Q: The target is a Rieske domain-containing protein from Myxococcota: MAPKKEVGRVSVAEVKEKGLVRLTHPPFDVLVAWSDGEVFAIEDACNHAGASLAEGWLEDDCVVCPMHAYVFELRTGKLQRPKGLCGDQRTYEAEIEGDEVVVYDTFSLVVG

The starting antibody Fv, numbered sequentially along each chain, is: VH: QITLKESGPTLVKPTQTLTLTCTFSGFSLPISRLGASWIRQPPGKALEWLASIARRNKKFYNPSLKSRLTVTKDTSKNQVVLTMTNMDPVDTATYYCARLYFTWFSYWGQGTLVTVSS VL: DIQMTQSPSSLSTSVGDRVTITCRASQDIYIFLAWYQQKPGKAPKLLIYDADTLQSGVASRFSGSGSGTDFTFTISSLQPEDVATYFCQQASRLLFTFGQGTKLEIK

Backbone model:
């Protein structure tokens, strides 16, 4: 099992309170989300126009982009609405470790 | 049976603050997990969105009115509350609350007419 | 700021006729358009969301189409109970804006 690379962490209290938290991580920020007792981490920049998904809102297990209302499923990053108009959001592994949510990059061969 | 019910004063004097309450009933989820919005309709005119509040108290306001508006949830009472300051006769309208689902208003209250006059 | 322009502003036609109402957005809103029916003195009722998806419990004579900036609402065969004002609604850039409405009457 290859070691995971930690991208960053954010308090569980903050994520539970806000529901959506932007985790700053060069070169790409990560959205950390809390829904129904689970944490999720996906690329924060909406693939359509680059708006921050952390500035949007939660509906079901999805996030709604504030700019053009594109809807992404939190678990998979998959674009739900409108289908086929842009790529799915990249996902990250998020784990609760004590009082923090820790985000890991699961792609060991990222070039960039 | 899903219902939304607006309550509050029907007559307000200019410069006063309006407070409206919307009670959610019959949904399978509590208000803490639902999106809600306030929309108004002046007599004979188009609907105008005022404010929304989504899960985790994420709030959105019509930019033209933002300085006058506050939207909150009272989760213990399953209610959403709108406060609008500095009322003026042009604010006379029927005020609706609605369930916000993604980007549309799936259920609406019957509305309450608020008249602003001296 | 996205403006929604409906056409026509009013329409009078006969029972059984096909009714067509249009909305034009000042900017691309993709498919994120909803249609509502409002009878006098009543709250609006959602008929169609995502431009063409019929809300549960809504009669199949109602339909919608379009994407981008041009959207169409259709009643395939007008019934007496369809007398109402119809309006569209979009959501973009943290704004919800409504068309001015189309008043539908029976001759």
């Amino acid at each position: 099992m290859a070691p995971k690379k930690e991208v960053g962490r954010v308090s569980v209290a903050e994520v539970k309170e806000k529901g959506l938290v932007r985790l700053t991580h060069p070169p790409f920020d990560v959205l950390v989300a809390w829904s129904d007792g689970e944490v999720f981490a996906i690329e924060d920049a909406c693939n359509h126009a680059g708006a921050s998904l952390a500035e949007g809102w939660l509906e079901d297990d999805c996030v709604v982009c504030p700019m053009h209302a594109y809807v992404f499923e939190l678990r998979t990053g998959k674009l739900q609405r409108p289908k086929g108009l842009c790529g799915d959001q990249r996902t990250y592994e998020a784990e609760i470790e004590g009082d923090e949510v820790v985000v890991y990059d699961t792609f060991s061969l990222v070039v960039g | 049976q899903i219902t939304l019910k607006e309550s509050g004063p029907t007559l307000v004097k200019p410069t006063q603050t309006l407070t409206l309450t919307c009670t959610f009933s019959g949904f399978s989820l509590p208000i803490s997990r639902l999106g809600a919005s306030w929309i108004r309709q002046p007599p004979g005119k188009a609907l105008e969105w005022l404010a929304s509040i989504a899960r985790r108290n994420k709030k959105f306001y019509n930019p033209s009115l933002k300085s006058r508006l506050t939207v909150t949830k009272d989760t213990s009472k399953n209610q959403v509350v709108l406060t609008m300051t500095n009322m003026d006769p042009v604010d006379t309208a029927t005020y609706y609350c609605a369930r916000l689902y993604f980007t549309w208003f799936s259920y609406w209250g019957q509305g309450t007419l608020v008249t602003v006059s001296s | 700021d996205i403006q929604m322009t409906q056409s026509p502003s009013s329409l009078s036609t006969s029972v059984g006729d096909r009714v067509t109402i249009t909305c034009r957005a000042s900017q691309d809103i993709y498919i994120f358009l909803a249609w509502y029916q409002q009878k006098p003195g009543k709250a609006p009722k959602l008929l169609i969301y995502d431009a063409d998806t019929l809300q549960s419990g809504v009669a199949s004579r109602f339909s919608g189409s379009g994407s981008g900036t041009d959207f169409t609402f259709t009643i395939s065969s007008l019934q007496p109970e369809d007398v109402a004002t119809y309006f569209c609604q979009q959501a973009s850039r943290l704004l919800f804006t409504f068309g001015q409405g189309t008043k539908l009457e029976i001759k």

A: Every structure and binding change here is a computed prediction, not a measurement.

Q: The first design combines heavy-chain H:Gly35Ser with light-chain L:Tyr30Asn. The glycine has no steady target contact, while the tyrosine hydrogen-bonds to target His48 and rests against it and His68. How would you characterise the impact on the bound state?

A: It is predicted to be stabilised, so both mutations enter the baseline, the best design so far. H:Ser35 only grazes target Leu58 and Glu59, and L:Asn30 grazes Tyr70, Pro82 and Leu85. H:Arg99 also loses its salt bridge to Glu59, so the contacts do not explain the gain.

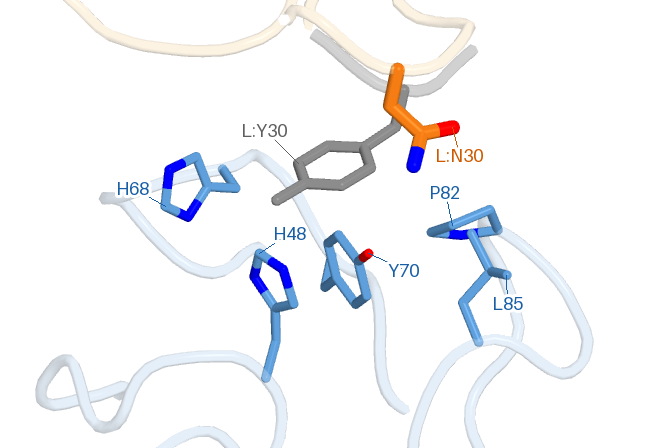
L:Tyr30Asn is shown with the old side chain gray, the new one orange, and target residues including His48, His68 and Tyr70 blue. The close-ups each come from a single predicted structure, whose polar contacts are dashed; the description keeps to bonds found in a majority of the models.

Q: L:Phe32 lies against target Tyr70, Arg81 and Pro82, and L:Asp50 forms a salt bridge with Arg81. How does L:Phe32Met with L:Asp50Thr compare with the baseline?

A: It probably underperforms, and is set aside. Methionine keeps only Pro82, threonine hardly reaches Arg81, and H:Thr103 loses its hydrogen bond to Arg81. That arginine seems to favor an aromatic face, a countercharge or both.

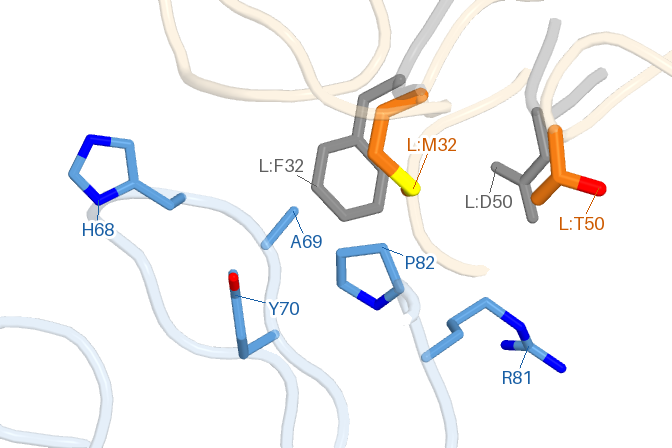
L:Phe32Met and L:Asp50Thr appear with target Tyr70, Arg81 and Pro82.

Q: H:Leu100 skims target Trp57 and Glu59. H:Phe102 makes backbone hydrogen bonds to both and sits against Glu59, Val64 and Val71. Do H:Leu100Lys and H:Phe102Tyr strengthen or weaken the complex?

A: Neither appreciably, in the prediction, so the baseline stays. Lysine remains peripheral. Tyrosine preserves the packing and bonds to Asp60, though the Trp57 bond goes. Either ring apparently suits the two valines.

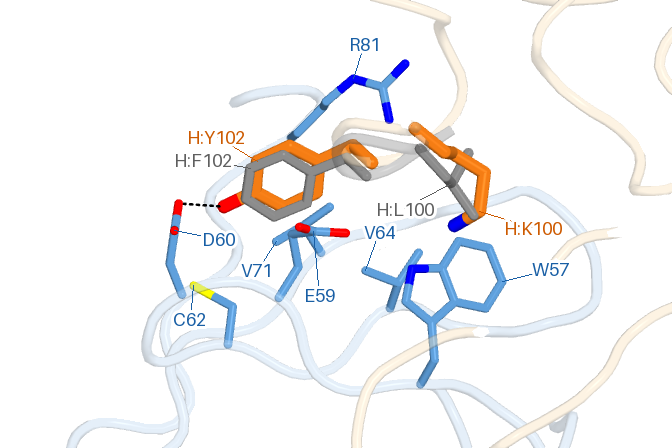
H:Phe102Tyr and H:Leu100Lys appear with target Trp57, Glu59, Val64 and Val71.

Q: L:Ser92 shares a backbone hydrogen bond with target Ala69, and L:Phe96 brushes Trp57. Could you check whether L:Ser92Pro with L:Phe96Val gives the target a stronger partner?

A: No, a weaker one is predicted, and neither mutation is kept. Proline retains the Ala69 bond and adds packing and a backbone bond with His68, while valine has no lasting contact. These contacts offer no clear cause for the decline.

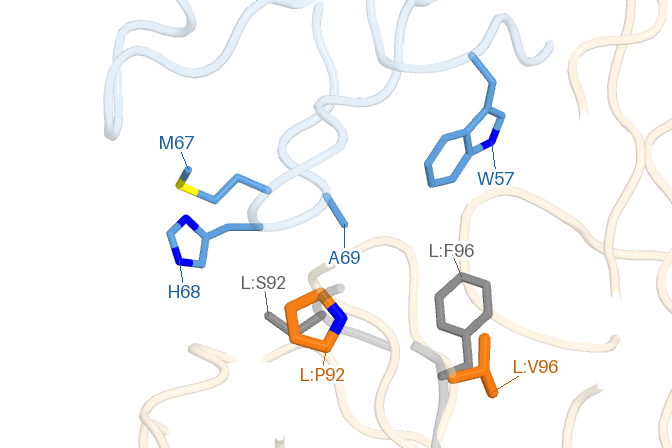
L:Ser92Pro and L:Phe96Val appear with target Trp57, His68 and Ala69.

Q: H:Arg56 bonds to the backbone of target Lys16 and touches Lys18 and Gly19; L:Ser92 has its Ala69 bond. With H:Arg56Tyr and L:Ser92Val, does the binder hold on any differently?

A: Yes, it is expected to hold on better, and this becomes the baseline. Tyrosine gives up the Lys16 bond but extends its packing to Trp34 and Leu58. Valine trades the Ala69 bond for contact with His68, and H:Ser35 now bonds to Glu59. Covering hydrophobic Trp34 and Leu58 plausibly helps, though either mutation could contribute.

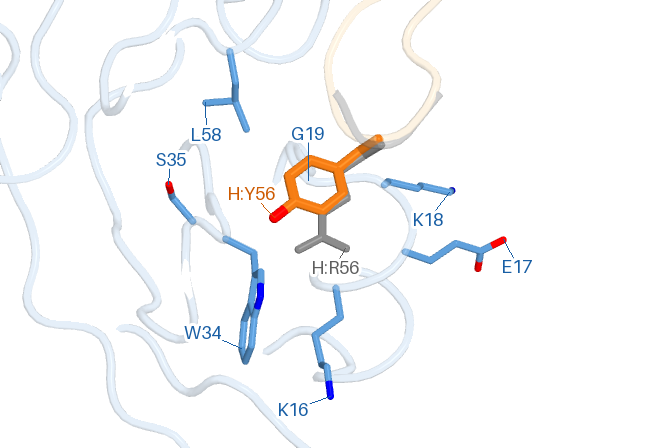
H:Arg56Tyr appears with target Lys18, Gly19, Trp34 and Leu58.

Q: H:Tyr56 now covers that patch, and H:Lys58 hydrogen-bonds to the target backbone at Ala54 and Gly56. What do H:Tyr56Arg and H:Lys58Ile do to the bound state?

A: It is predicted to be greatly destabilised, so the baseline stands. Arginine regains Lys16 but leaves Trp34 and Leu58. Isoleucine meets Leu20 and Trp57, yet its side chain cannot donate hydrogen bonds. The packing and polar losses may add up.

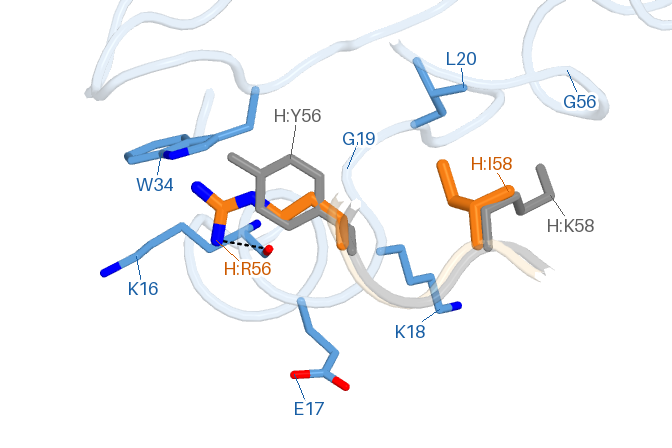
H:Tyr56Arg and H:Lys58Ile appear with target Lys16, Leu20, Trp34 and Gly56.

Q: Neither H:Leu29 nor L:Leu33 has steady contact with the target. How do you evaluate H:Leu29Glu with L:Leu33Val?

A: This design probably outperforms the baseline, and replaces it. Neither new residue engages the target, but H:Tyr56 gains a hydrogen bond to the backbone of target Asp36. An indirect effect on loop positioning is possible, though the contacts cannot establish it or assign it to either mutation.

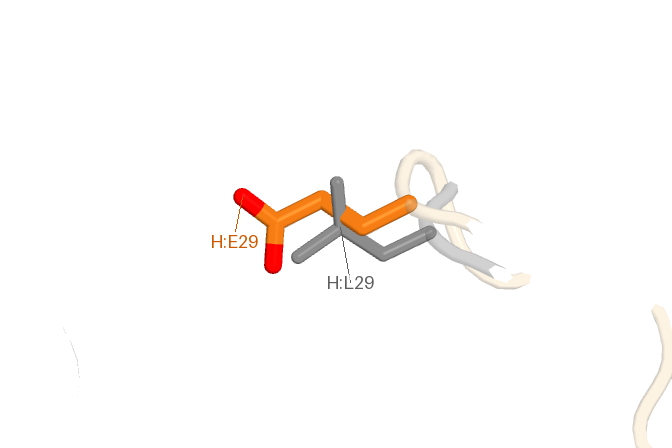
H:Leu29Glu is shown with no target residue near enough to draw.

Q: H:Tyr56 has that bond alongside its packing, while L:Asn30 now bonds to target Tyr70 and touches Pro82. Do H:Tyr56Asn and L:Asn30Val strengthen or weaken the complex?

A: They weaken the modelled complex and are dropped. Asparagine bonds to the Lys18 and Leu58 backbones but loses Gly19, Trp34 and Asp36. Valine rests against His68, Tyr70 and Pro82, and H:Lys58 exchanges its backbone bonds for a salt bridge with Glu55. The new polar contacts may not compensate for the missing ring.

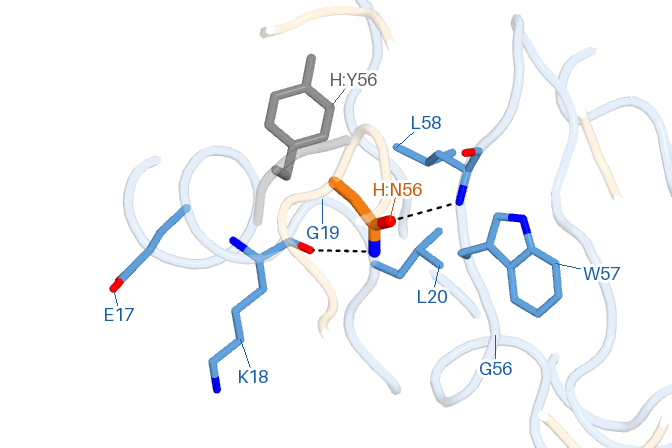
H:Tyr56Asn appears with target Lys18, Trp57 and Leu58.

Q: H:Arg33 forms salt bridges with target Asp36 and Asp61, and L:Asn30 contacts Tyr70 and Pro82. Would H:Arg33Lys with L:Asn30Ile make a stronger partner?

A: No, a roughly equivalent one is predicted, leaving the baseline unchanged. Lysine keeps the Asp36 bridge, and isoleucine settles against His68 and Tyr70. A positive charge reaching just one aspartate may suffice.

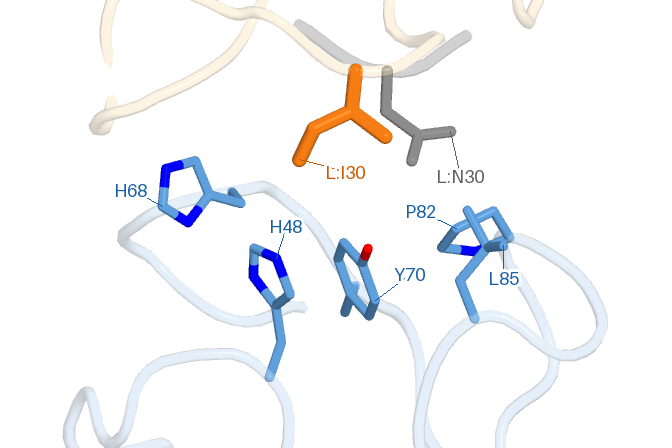
L:Asn30Ile appears with target His68, Tyr70 and Pro82.

Q: H:Arg33 pairs with those aspartates, and L:Asp50 with target Arg81. If we swap in H:Arg33Tyr and L:Asp50Asn, does the hold change?

A: Yes, the predicted hold loosens, so neither is adopted. Tyrosine hydrogen-bonds to Asp36 and asparagine to Arg81, but the salt bridges at both positions vanish. Neutral hydrogen bonds seem a poor substitute for charge pairing at one or both sites.

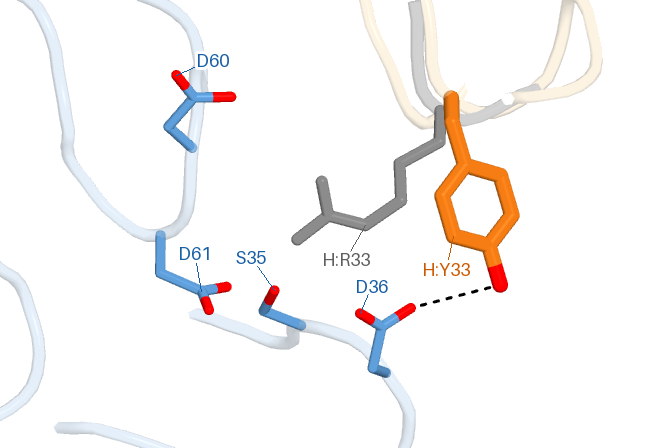
H:Arg33Tyr appears with target Asp36 and Asp61.

Q: H:Lys58 bonds to target Ala54 and Gly56, and H:Phe102 covers Glu59, Val64 and Val71. How do H:Lys58Leu and H:Phe102Asn affect the bound state?

A: The computed bound state is strongly destabilised, and the baseline remains. Leucine touches Trp57 but loses both bonds. Asparagine makes backbone bonds to Trp57 and Glu59 without any of the ring's packing. Both swaps likely mismatch their surroundings, putting hydrocarbon near carbonyls and a small polar group near valines.

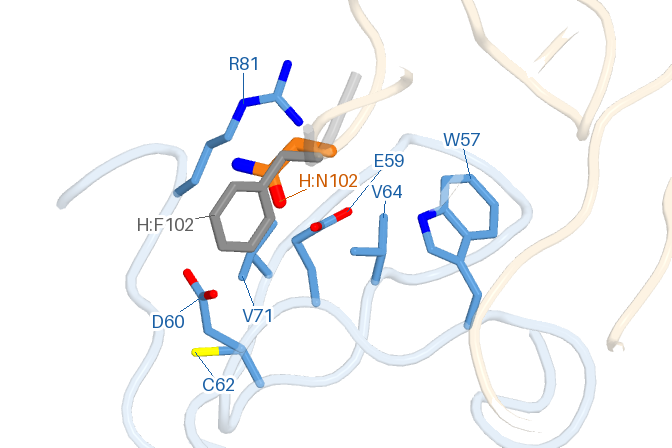
H:Phe102Asn appears with target Glu59, Val64 and Val71.

Q: H:Tyr101 lies along target Glu59 and Asp60, bonding to the latter, and L:Arg93 shares a backbone bond with Met67. How does H:Tyr101Arg with L:Arg93Ile compare?

A: It probably matches the baseline, which is retained. Arginine forms salt bridges with both acids, while isoleucine only skims Pro66 and Met67. The new charge pairing may offset losses elsewhere, including H:Phe102's contact with Val64.

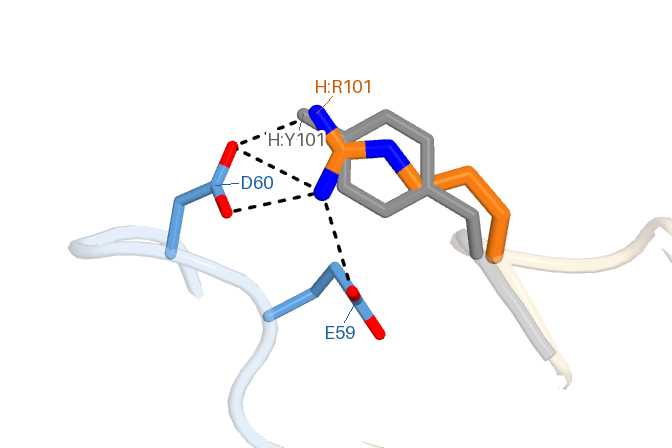
H:Tyr101Arg appears with target Glu59 and Asp60.

Q: H:Tyr56 spans target Lys18, Gly19, Trp34 and Leu58, and L:Asn30 meets Tyr70 and Pro82. Do H:Tyr56Met and L:Asn30Met strengthen or weaken the complex?

A: They are predicted to do neither, and are not carried forward. H:Met56 reaches Lys16, Gly19 and Trp34, while L:Met30 lies against His68 and Tyr70. A long nonpolar side chain that still reaches Trp34 may stand in for tyrosine.

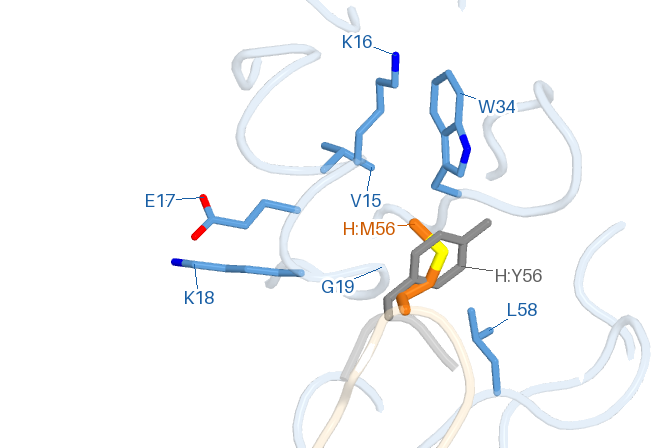
H:Tyr56Met appears with target Lys16, Gly19 and Trp34.

Q: H:Arg33 bridges target Asp36 and Asp61, and H:Ser35 bonds to Glu59. Could H:Arg33Asn with H:Ser35Lys give the target a stronger partner?

A: No, a much weaker one is expected, so the baseline stays. Lysine gains a Glu59 salt bridge and touches Trp57, but asparagine scarcely reaches Asp36. H:Ala54, H:Arg55 and H:Tyr101 each lose a packing contact. Lost charge pairing at H:33, crowding by the longer lysine, or both could be responsible.

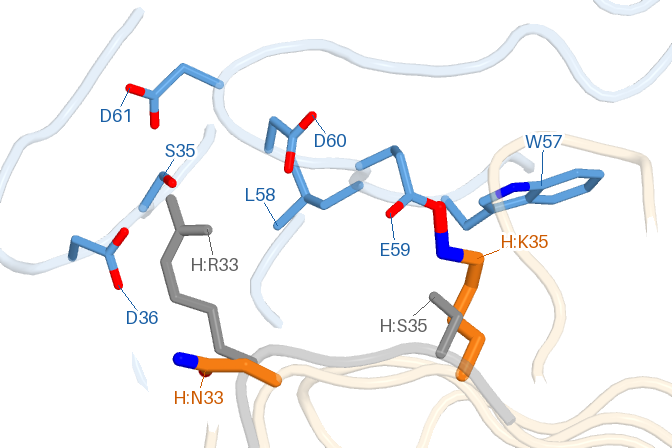
H:Ser35Lys and H:Arg33Asn appear with target Asp36, Trp57, Glu59 and Asp61.

Q: H:Phe60 leans on target Trp57, and L:Asn30 contacts Tyr70 and Pro82. With H:Phe60Lys and L:Asn30Ile, does the binder hold on differently?

A: Not really; the predicted hold is similar, and the baseline is kept. Lysine still meets Trp57, and isoleucine again touches His68 and Tyr70. H:Arg99 gains a salt bridge to Glu59 as H:Arg55 loses one to Asp36. H:60 apparently needs no ring to reach Trp57.

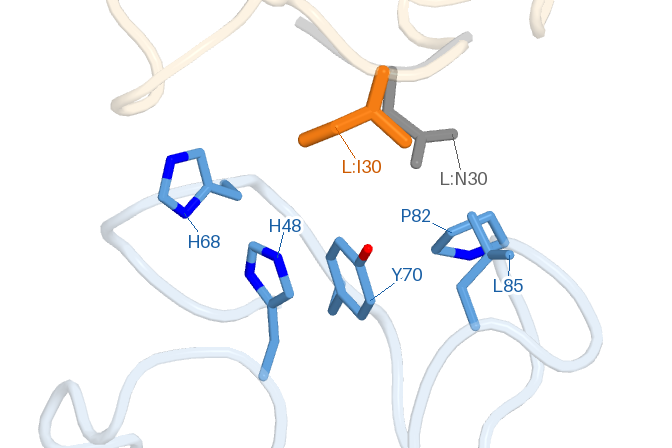
L:Asn30Ile is shown with target His48, His68 and Tyr70.

Q: H:Tyr56 covers the patch around target Trp34, and L:Arg93 bonds to the Met67 backbone. What impact do H:Tyr56Val and L:Arg93Ser have on the bound state?

A: It is destabilised in the prediction, so both are discarded. Valine keeps only Lys18 and Gly19, serine has no steady contact, and L:Leu94 loses its backbone bond to Pro66. Valine may be too short for the patch, though the light-chain losses could also matter.

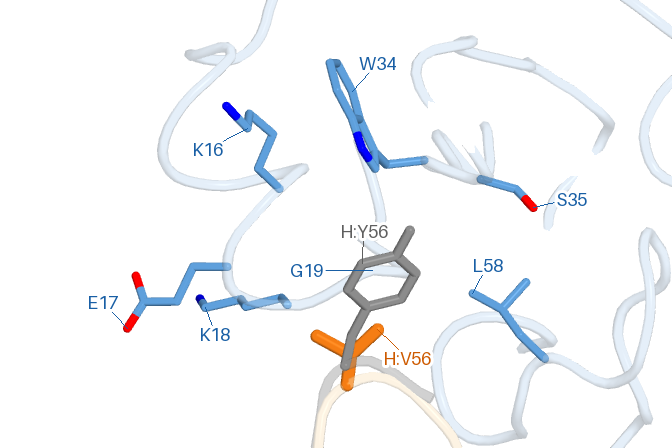
H:Tyr56Val appears with target Lys18, Gly19, Trp34 and Leu58.

Q: H:Phe60 touches target Trp57, and L:Val92 touches His68. How does H:Phe60Tyr with L:Val92Asp fare against the baseline?

A: It probably performs about equally, and is not adopted. Both contacts persist, while tyrosine bonds to the Glu55 and Gly56 backbones and aspartate adds a backbone bond with Ala69. Losses elsewhere, including H:Arg55's bridge to Asp36 and H:Tyr56's packing against Trp34, may cancel those gains.

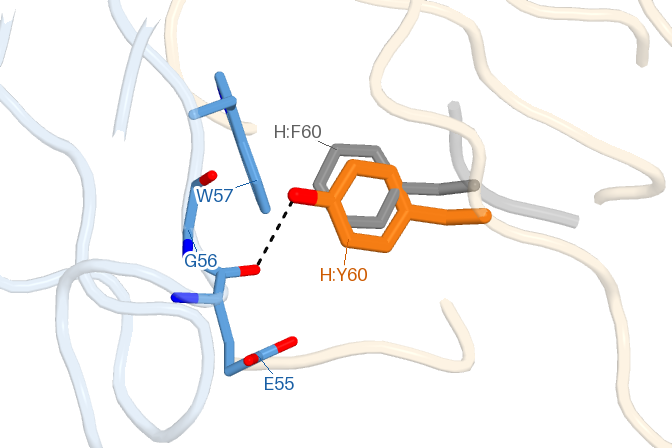
H:Phe60Tyr appears with target Glu55, Gly56 and Trp57.

Q: H:Lys58 bonds to target Ala54 and Gly56, and L:Phe32 nestles among Ala69, Tyr70, Arg81 and Pro82. Do H:Lys58Val and L:Phe32Leu strengthen or weaken the complex?

A: They are predicted to weaken it, and are left out. Valine makes only glancing contacts, and leucine touches just His68. Losing the lysine's hydrogen bonds, the ring's broad packing or both is the likely cause.

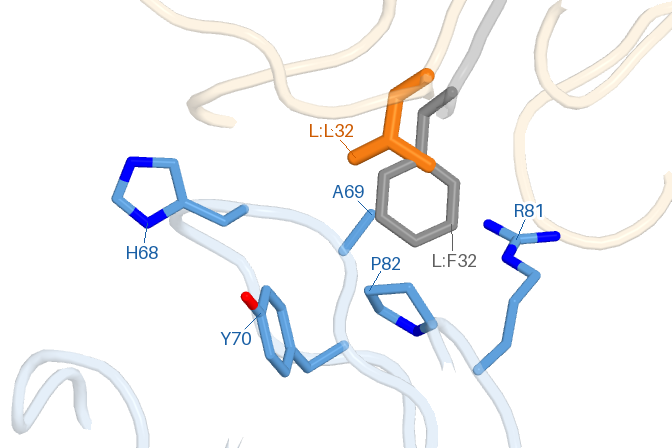
L:Phe32Leu appears with target His68, Tyr70, Arg81 and Pro82.

Q: Which design is best overall?

A: The one carrying H:Leu29Glu, H:Gly35Ser, H:Arg56Tyr, L:Tyr30Asn, L:Leu33Val and L:Ser92Val. Its interface is confidently modelled, and its predicted binding is far better than the starting design's: VH: QITLKESGPTLVKPTQTLTLTCTFSGFSEPISRLSASWIRQPPGKALEWLASIARYNKKFYNPSLKSRLTVTKDTSKNQVVLTMTNMDPVDTATYYCARLYFTWFSYWGQGTLVTVSS VL: DIQMTQSPSSLSTSVGDRVTITCRASQDINIFVAWYQQKPGKAPKLLIYDADTLQSGVASRFSGSGSGTDFTFTISSLQPEDVATYFCQQAVRLLFTFGQGTKLEIK

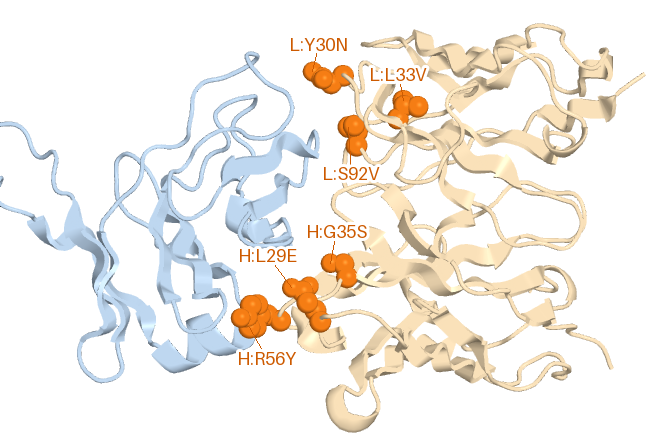
The whole final complex shows the target pale blue, the binder pale orange, and side chains that differ from the start as orange spheres.

Q: What does this target want from a binder?

A: The mutations come in pairs, so individual preferences are inferences. The predictions favor complementary charges: arginine or lysine at H:33 for target Asp36, and aspartate at L:50 for Arg81. They also favor lysine at H:58, which can donate hydrogen bonds to the target backbone.

For packing, they favor tyrosine or methionine at H:56 near Trp34, an aromatic ring at H:102 over Val64 and Val71, and phenylalanine at L:32 against Tyr70, Arg81 and Pro82. H:Ser35 adds a hydrogen bond to Glu59, while H:60, H:101 and L:30 appear more tolerant of change.

They argue against neutralising H:33 or L:50, putting branched hydrocarbons at H:58, using arginine or short side chains at H:56, and removing the rings at H:102 or L:32, even when the replacement makes new contacts.